The target is Host attachment protein from Stenotrophomonas, possibly a single domain of it.

Target sequence: MSLIPQGTWVVVANGRSVRVLRNVGTETQLKLHQDPTPTLDTENVGPSGLQPKENDTGEAAFVKLLADWLNRQALAHHFERLVLVADAVSLGEIRPQLHKEVQARLHAEIVKDWTNIPLDDIEKALNAQRI

Starting nanobody, numbered sequentially along the chain like the target: QVQLQESGGGLVQPGGSLRLSCAASGSVFRIRNAGWYRQAPGKQREQVATIGQSGRTNYADSVKGRFTISRDNAKNTVYLQMNSLKPEDTAVYYCNAIALLYNGMVELSWGQGTQVTVSS

Structure prediction before any mutation:
Amino acid sequence: MSLIPQGTWVVVANGRSVRVLRNVGTETQLKLHQDPTPTLDTENVGPSGLQPKENDTGEAAFVKLLADWLNRQALAHHFERLVLVADAVSLGEIRPQLHKEVQARLHAEIVKDWTNIPLDDIEKALNAQRI
Amino acid sequence: QVQLQESGGGLVQPGGSLRLSCAASGSVFRIRNAGWYRQAPGKQREQVATIGQSGRTNYADSVKGRFTISRDNAKNTVYLQMNSLKPEDTAVYYCNAIALLYNGMVELSWGQGTQVTVSS
């Protein structure tokens, strides 16, 4: 039973969206609170000079911005533990870009795209996980 | 989900002006960051202008002094004012935006593009 401690960040993402949640409950009674906003620094968003192809929506650029943002939050000590939830492609693109300080705080990875499910359902799904 | 729709493109003579709009729809609470990009036939897409959450703007050298990016937060719309247009400005113009949705999600979206043609 890998329990999720109080204060743990739960970041739920895919290739174009992210939600930042925090366990404000106990490790045995999860309660997720959605912090109002991560601020992604996006002054140069999207692939410069590339024409979008049918399935090319700039997802690599978004994943890089998310990884850079996570790196900054870890270096600033804004979280001590992280659960990272994303689809397999996004996780594969995020993981190599994470600073060692993020990797050191990584409590678990979950291969799911939960960006569009309600918080209560994310809580239930996390309670069902055997991390 | 966020959908972006560009409008305002068209045919214009050299030296003319156009104003492009990029309207965000769906569950958008607020546009945080946005940009305009363009792609001419046979060329790579290039960044034209960006506007950040703080209102800081950046421009490609080829458009500085002629183009202005702005936004209207109440309408969730981003604009590109294009003055002193030249034939080399002919391209498909795309917008993108990072938006905060009502459910607290942050989402990057691209529009489908609008054609700008500068020709006599």

Nothing here was measured in the lab: the structures and all effects on binding are a model's predictions.

The first candidate swapped Ile98→Asn in the binder's CDR3, and predicted affinity was much lower than for its parent, the starting design. Ile98 had rested against the target's Thr42, whereas the Asn version found no reliable binding pose. Asparagine is about as large as isoleucine but polar, so the swap may have removed a hydrophobic contact without giving the amide a partner.

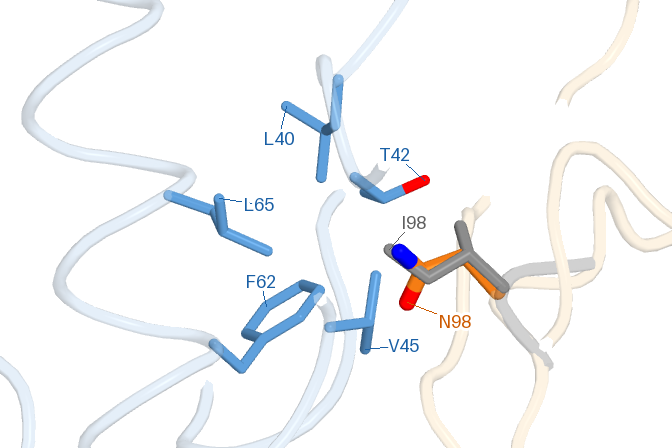
Ile98→Asn overlaid on the parent's pose near Leu40, Thr42 and Phe62, with the old side chain in gray, the new one in orange and target residues in blue. Each close-up shows one of several predicted models, with close polar atoms joined by dashes; the text counts only contacts that most of the models share.

Pairing Ile51→Val in CDR2 with Gly104→Val in CDR3 was predicted to be very harmful. Ile51 had no steady contact with the target, while Gly104 had hydrogen-bonded through its backbone to the target's Gln34. The candidate could not be placed with confidence. A branched side chain might crowd the spot where glycine sat, but the two swaps could not be judged separately.

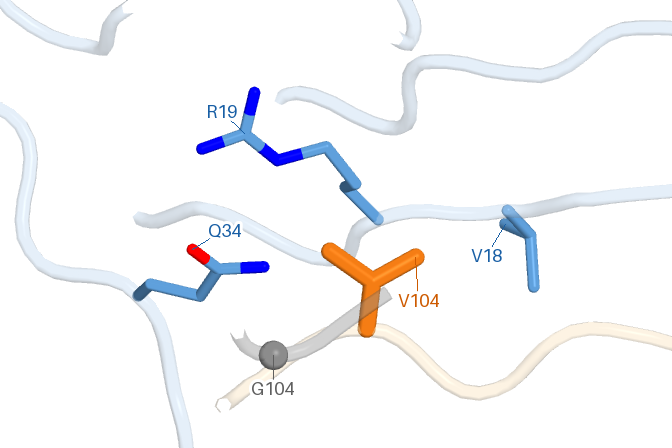
Gly104→Val overlaid on the parent's pose, beside the target's Val18, Arg19 and Gln34.

Ile98→Pro was far inferior by the score. The parent's contact with the target's Thr42 again gave way to an uncertain pose. Proline is nonpolar, but it restricts the backbone and lacks an amide hydrogen. Taken with the Asn result, this suggested that the position needed both isoleucine's hydrophobic reach and an ordinary backbone.

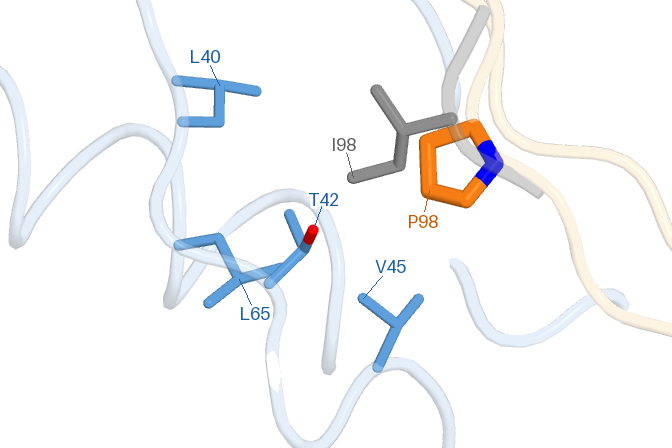
Ile98→Pro overlaid on the parent's pose, near the target's Leu40, Thr42 and Leu65.

With Gly52→Tyr in CDR2 and Leu108→Gln in CDR3, predicted affinity dropped sharply. Gly52 had made a backbone hydrogen bond to the target's Glu43. Leu108 had paired backbone to backbone with the target's Arg16 and leaned on its Phe62. No convincing complex emerged after the swaps. The bulky tyrosine could have been responsible, as could a polar glutamine facing an aromatic ring.

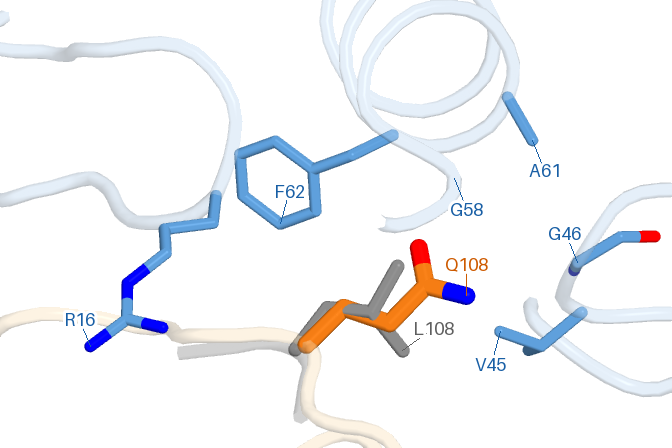
Leu108→Gln overlaid on the parent's pose, among the target's Arg16, Gly58 and Phe62.

Met105→Leu, in CDR3, was predicted to be helpful. Methionine had lain against the target's Ser17, Arg19 and Thr115, and leucine kept those contacts while also reaching Val18. Branched and less flexible, it probably fitted more snugly against this strand of the target. This candidate became the parent.

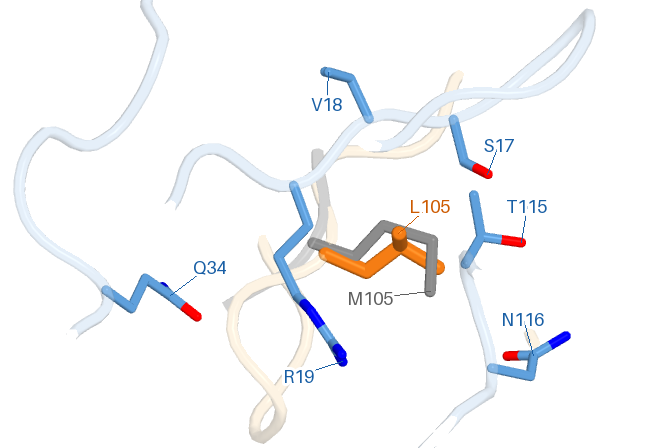
Met105→Leu beside the target's Ser17, Val18, Arg19 and Thr115.

At the same position, Leu105→Tyr gave a much lower predicted affinity. Leucine's packing along the target's Ser17, Val18, Arg19 and Thr115 was replaced by no dependable pose at all. A site that accepted methionine and preferred leucine may simply have lacked room for a rigid ring with a hydroxyl on the end.

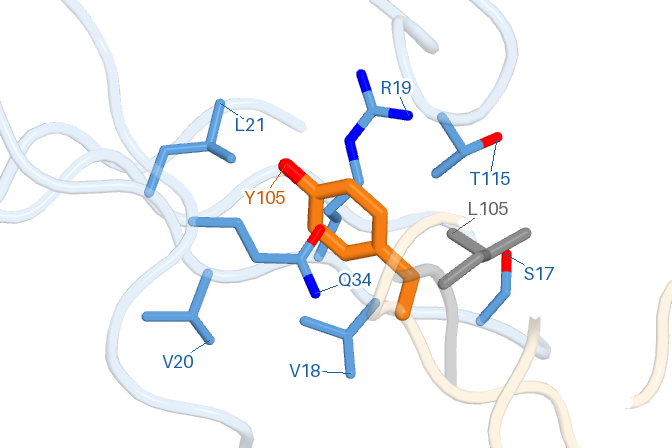
Leu105→Tyr overlaid on the parent's pose, near the target's Ser17, Val18, Arg19 and Thr115.

The candidate combining Thr50→Met in CDR2 with Asn103→Asp in CDR3 was superior by the score. Thr50 had only grazed the target's Glu43, whereas the longer methionine packed against both Thr42 and Glu43. Asn103 had been in marginal contact with the target's Arg19 and Gln34. Asp103 made backbone hydrogen bonds to both, and its negative charge formed a salt bridge with Arg19.

Elsewhere, the binder's Tyr37 gained a hydrogen bond to the backbone of the target's Leu50, and the binder's Ser54 gained one to Glu43. Better packing and charge pairing were both plausible causes, so neither swap could take the credit alone. Both were carried forward.

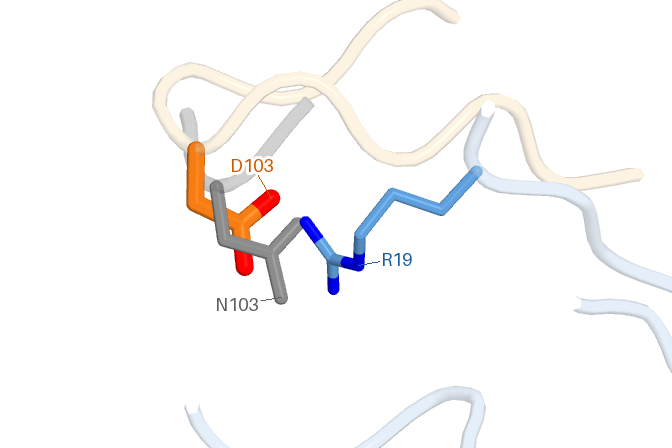
Asn103→Asp next to the target's Arg19.

Gly52→Asp together with Val106→Ala in CDR3 was predicted to do considerable harm. The binder adopted a different pose, in which position 52 lost its faint contact with the target's Glu43. Ala106 kept the backbone pairing with the target's Val18, but touched Phe62 where valine had touched Pro38. Repulsion between aspartate and the acidic target loop was one possible cause, and the loss of valine's hydrophobic bulk was another.

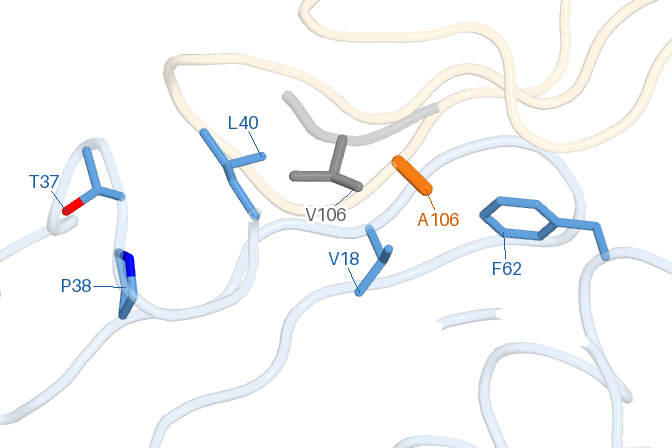
Val106→Ala among the target's Val18, Pro38, Leu40 and Phe62.

Predicted affinity rose with Arg32→Gln in CDR1. Arginine had hydrogen-bonded to the backbone of the target's Pro38. Glutamine kept that bond, added one to the backbone of Leu40 and packed against Thr39. Its shorter, neutral side chain can both donate and accept hydrogen bonds, which likely suited the exposed backbone of this loop.

Other contacts moved too. The binder's Ile98 gained packing with the target's Phe62, and Leu108 with Arg16 and Gly58, while the framework residues Tyr37 and Arg45 let go of the target's Leu50 and Pro52. This candidate took over as the parent.

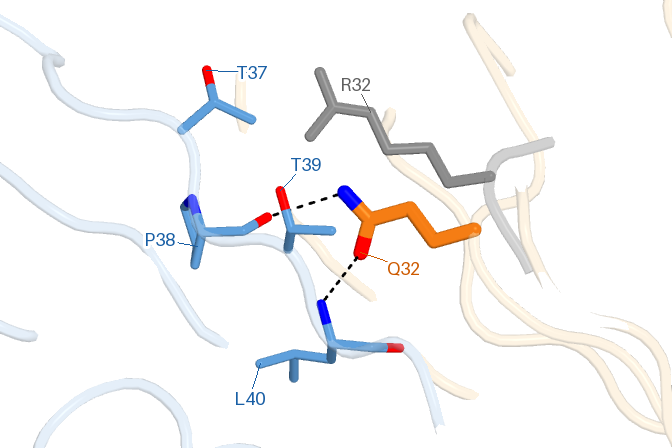
Arg32→Gln along the target's Thr37, Pro38, Thr39 and Leu40.

Gly52→Thr was predicted to be harmless, though no real help. Glycine had only brushed the target's Asp41 and Glu43. Threonine packed against both, and the binder's Asn33 picked up a hydrogen bond to Asp41. There seemed to be room for a small side chain, but the added contacts brought no clear gain, and the parent stayed.

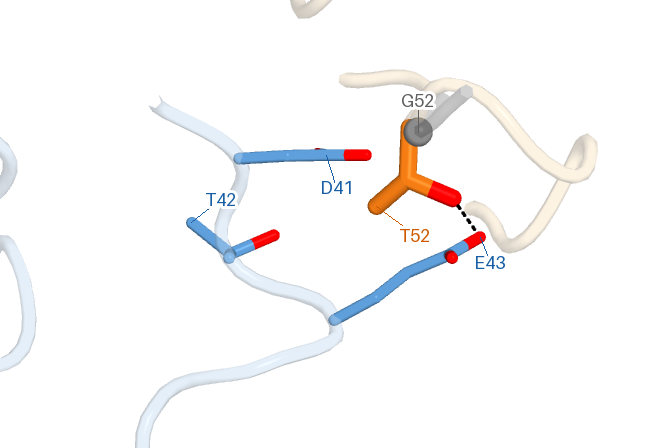
Gly52→Thr beside the target's Asp41, Thr42 and Glu43.

Gly55→Arg, also in CDR2, left predicted affinity about where it was. Like the glycine, arginine made only glancing contact with the target's Glu43. The opposite charges formed no salt bridge, perhaps because the long side chain remained in solvent. The swap was not kept.

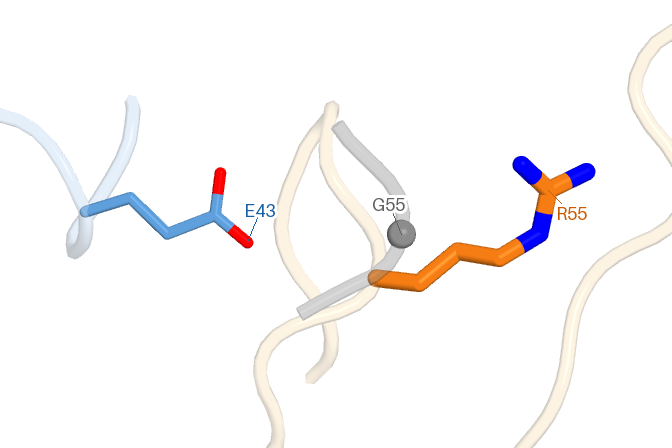
Gly55→Arg near the target's Glu43.

The single swap Gly104→Asp was markedly inferior by the score. Glycine had sat lightly against the target's Val18, Arg19 and Gln34, and aspartate did much the same while also grazing Thr37. It formed no salt bridge with Arg19, and the one between the binder's Glu107 and the target's Arg16 disappeared. Glycine's value probably lay in its small size or backbone freedom, which would also fit the earlier candidate carrying valine here.

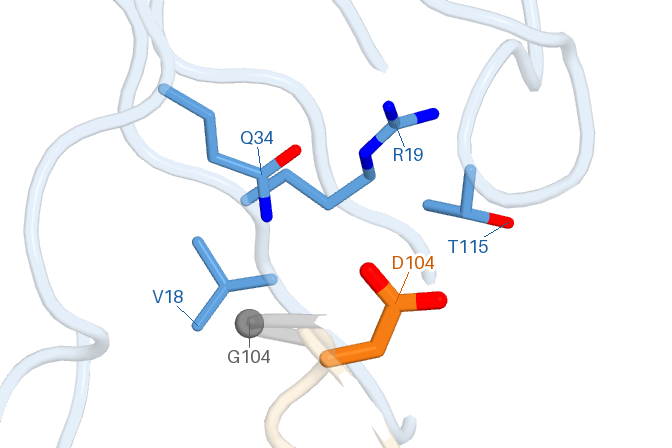
Gly104→Asp near the target's Val18, Arg19, Gln34 and Thr115.

Making both Gly52→Ser and Gly104→Ser lowered predicted affinity substantially. The pose shifted, leaving Ser52 without a steady contact and Ser104 just touching the target's Val18 and Arg19. The binder's Asp103 gained contacts with Gln34, and Leu105 gained a backbone pairing with Val18. However, Gln32 and Ile98 lost their contacts with the target's Leu40, and Asp103 lost its backbone bond to Arg19. Earlier results made position 104 the likelier culprit, although this pair alone could not show it.

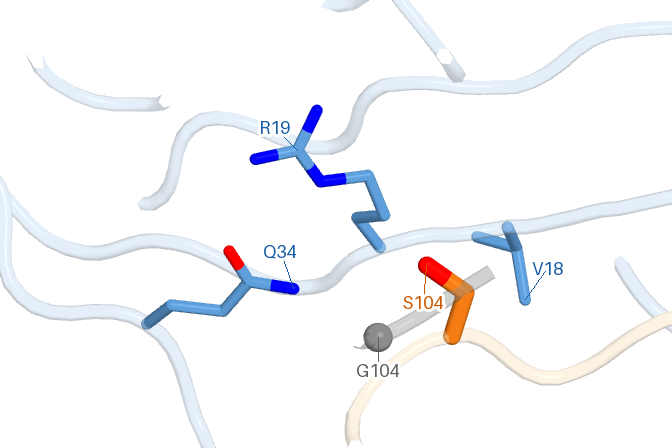
Gly104→Ser with the parent overlaid on the new pose, beside the target's Val18, Arg19 and Gln34.

Gly52→Val was level with the parent by the score. Valine packed against the target's Asp41, Thr42 and Glu43, a loop that glycine had hardly reached. The binder's Tyr37 and Arg45 gained contacts around the target's Leu50 and Gln51, while Ile98 lost Phe62 and Trp110 lost Gly58. These gains and losses may have cancelled, and the parent was retained.

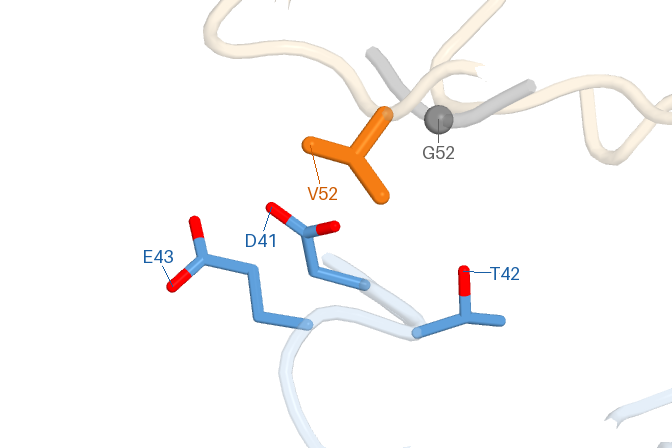
Gly52→Val against the target's Asp41, Thr42 and Glu43.

Ser54→His in CDR2 was predicted to make little difference. Serine already hydrogen-bonded to the target's Glu43. Histidine did so too, adding packing and a backbone bond, and the binder's Gly55 also bonded to that glutamate. The contacts did not explain why the richer network brought no benefit. Serine stayed.

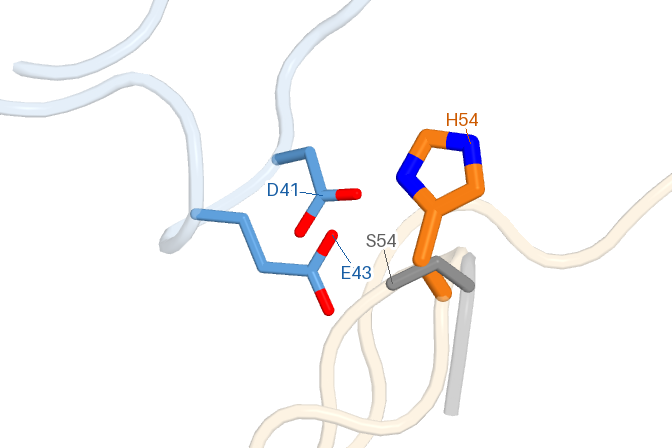
Ser54→His beside the target's Asp41 and Glu43.

On its own, Gly52→Ser was predicted to be harmless. Where glycine had skimmed the target's Asp41 and Glu43, serine packed against Glu43 and hydrogen-bonded to it, without displacing the parent. Since this swap was tolerated alone, the large drop with the serine pair most likely came from Gly104→Ser.

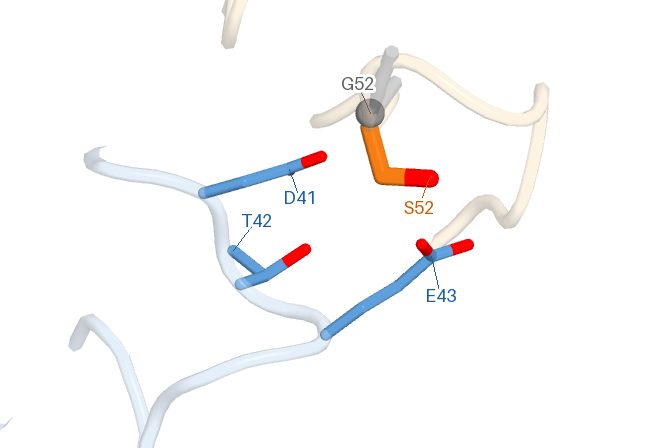
Gly52→Ser beside the target's Asp41, Thr42 and Glu43.

The best design overall carried Arg32→Gln, Thr50→Met, Asn103→Asp and Met105→Leu. Its predicted affinity was far higher than that of the starting nanobody, and its interface was modelled with confidence.

Final sequence: QVQLQESGGGLVQPGGSLRLSCAASGSVFRIQNAGWYRQAPGKQREQVAMIGQSGRTNYADSVKGRFTISRDNAKNTVYLQMNSLKPEDTAVYYCNAIALLYDGLVELSWGQGTQVTVSS

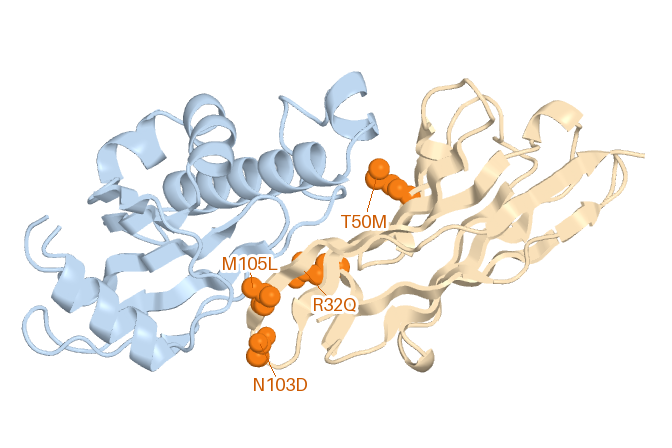
The whole final complex, with the target in pale blue, the binder in pale orange and the side chains that differ from the start as orange spheres.

For this target, the predictions favor a CDR3 that runs alongside the stretch from Arg16 to Arg19, with the binder's Val106 and Leu108 pairing backbone to backbone with Val18 and Arg16. Acidic residues at binder positions 103 and 107 meet the target's Arg19 and Arg16. Between them, the predictions favor glycine at 104 and leucine at 105. Aliphatic side chains at 98, 106 and 108 cover the hydrophobic surface around the target's Leu40 and Phe62, though the swaps at 106 and 108 were only tested alongside others.

Along the target's loop from Pro38 to Glu43, the predictions favor glutamine at binder position 32 to bond with the backbone, while Asn33 and Met50 engage Thr42. The methionine's benefit was never separated from that of Asp103. Extra contacts with Glu43 offered little: position 52 accepted serine, threonine or valine without gain, and the swaps at 54 and 55 were neutral. The changes to avoid, by these predictions, are asparagine or proline at 98, a bulky tyrosine at 105 and a side chain at 104.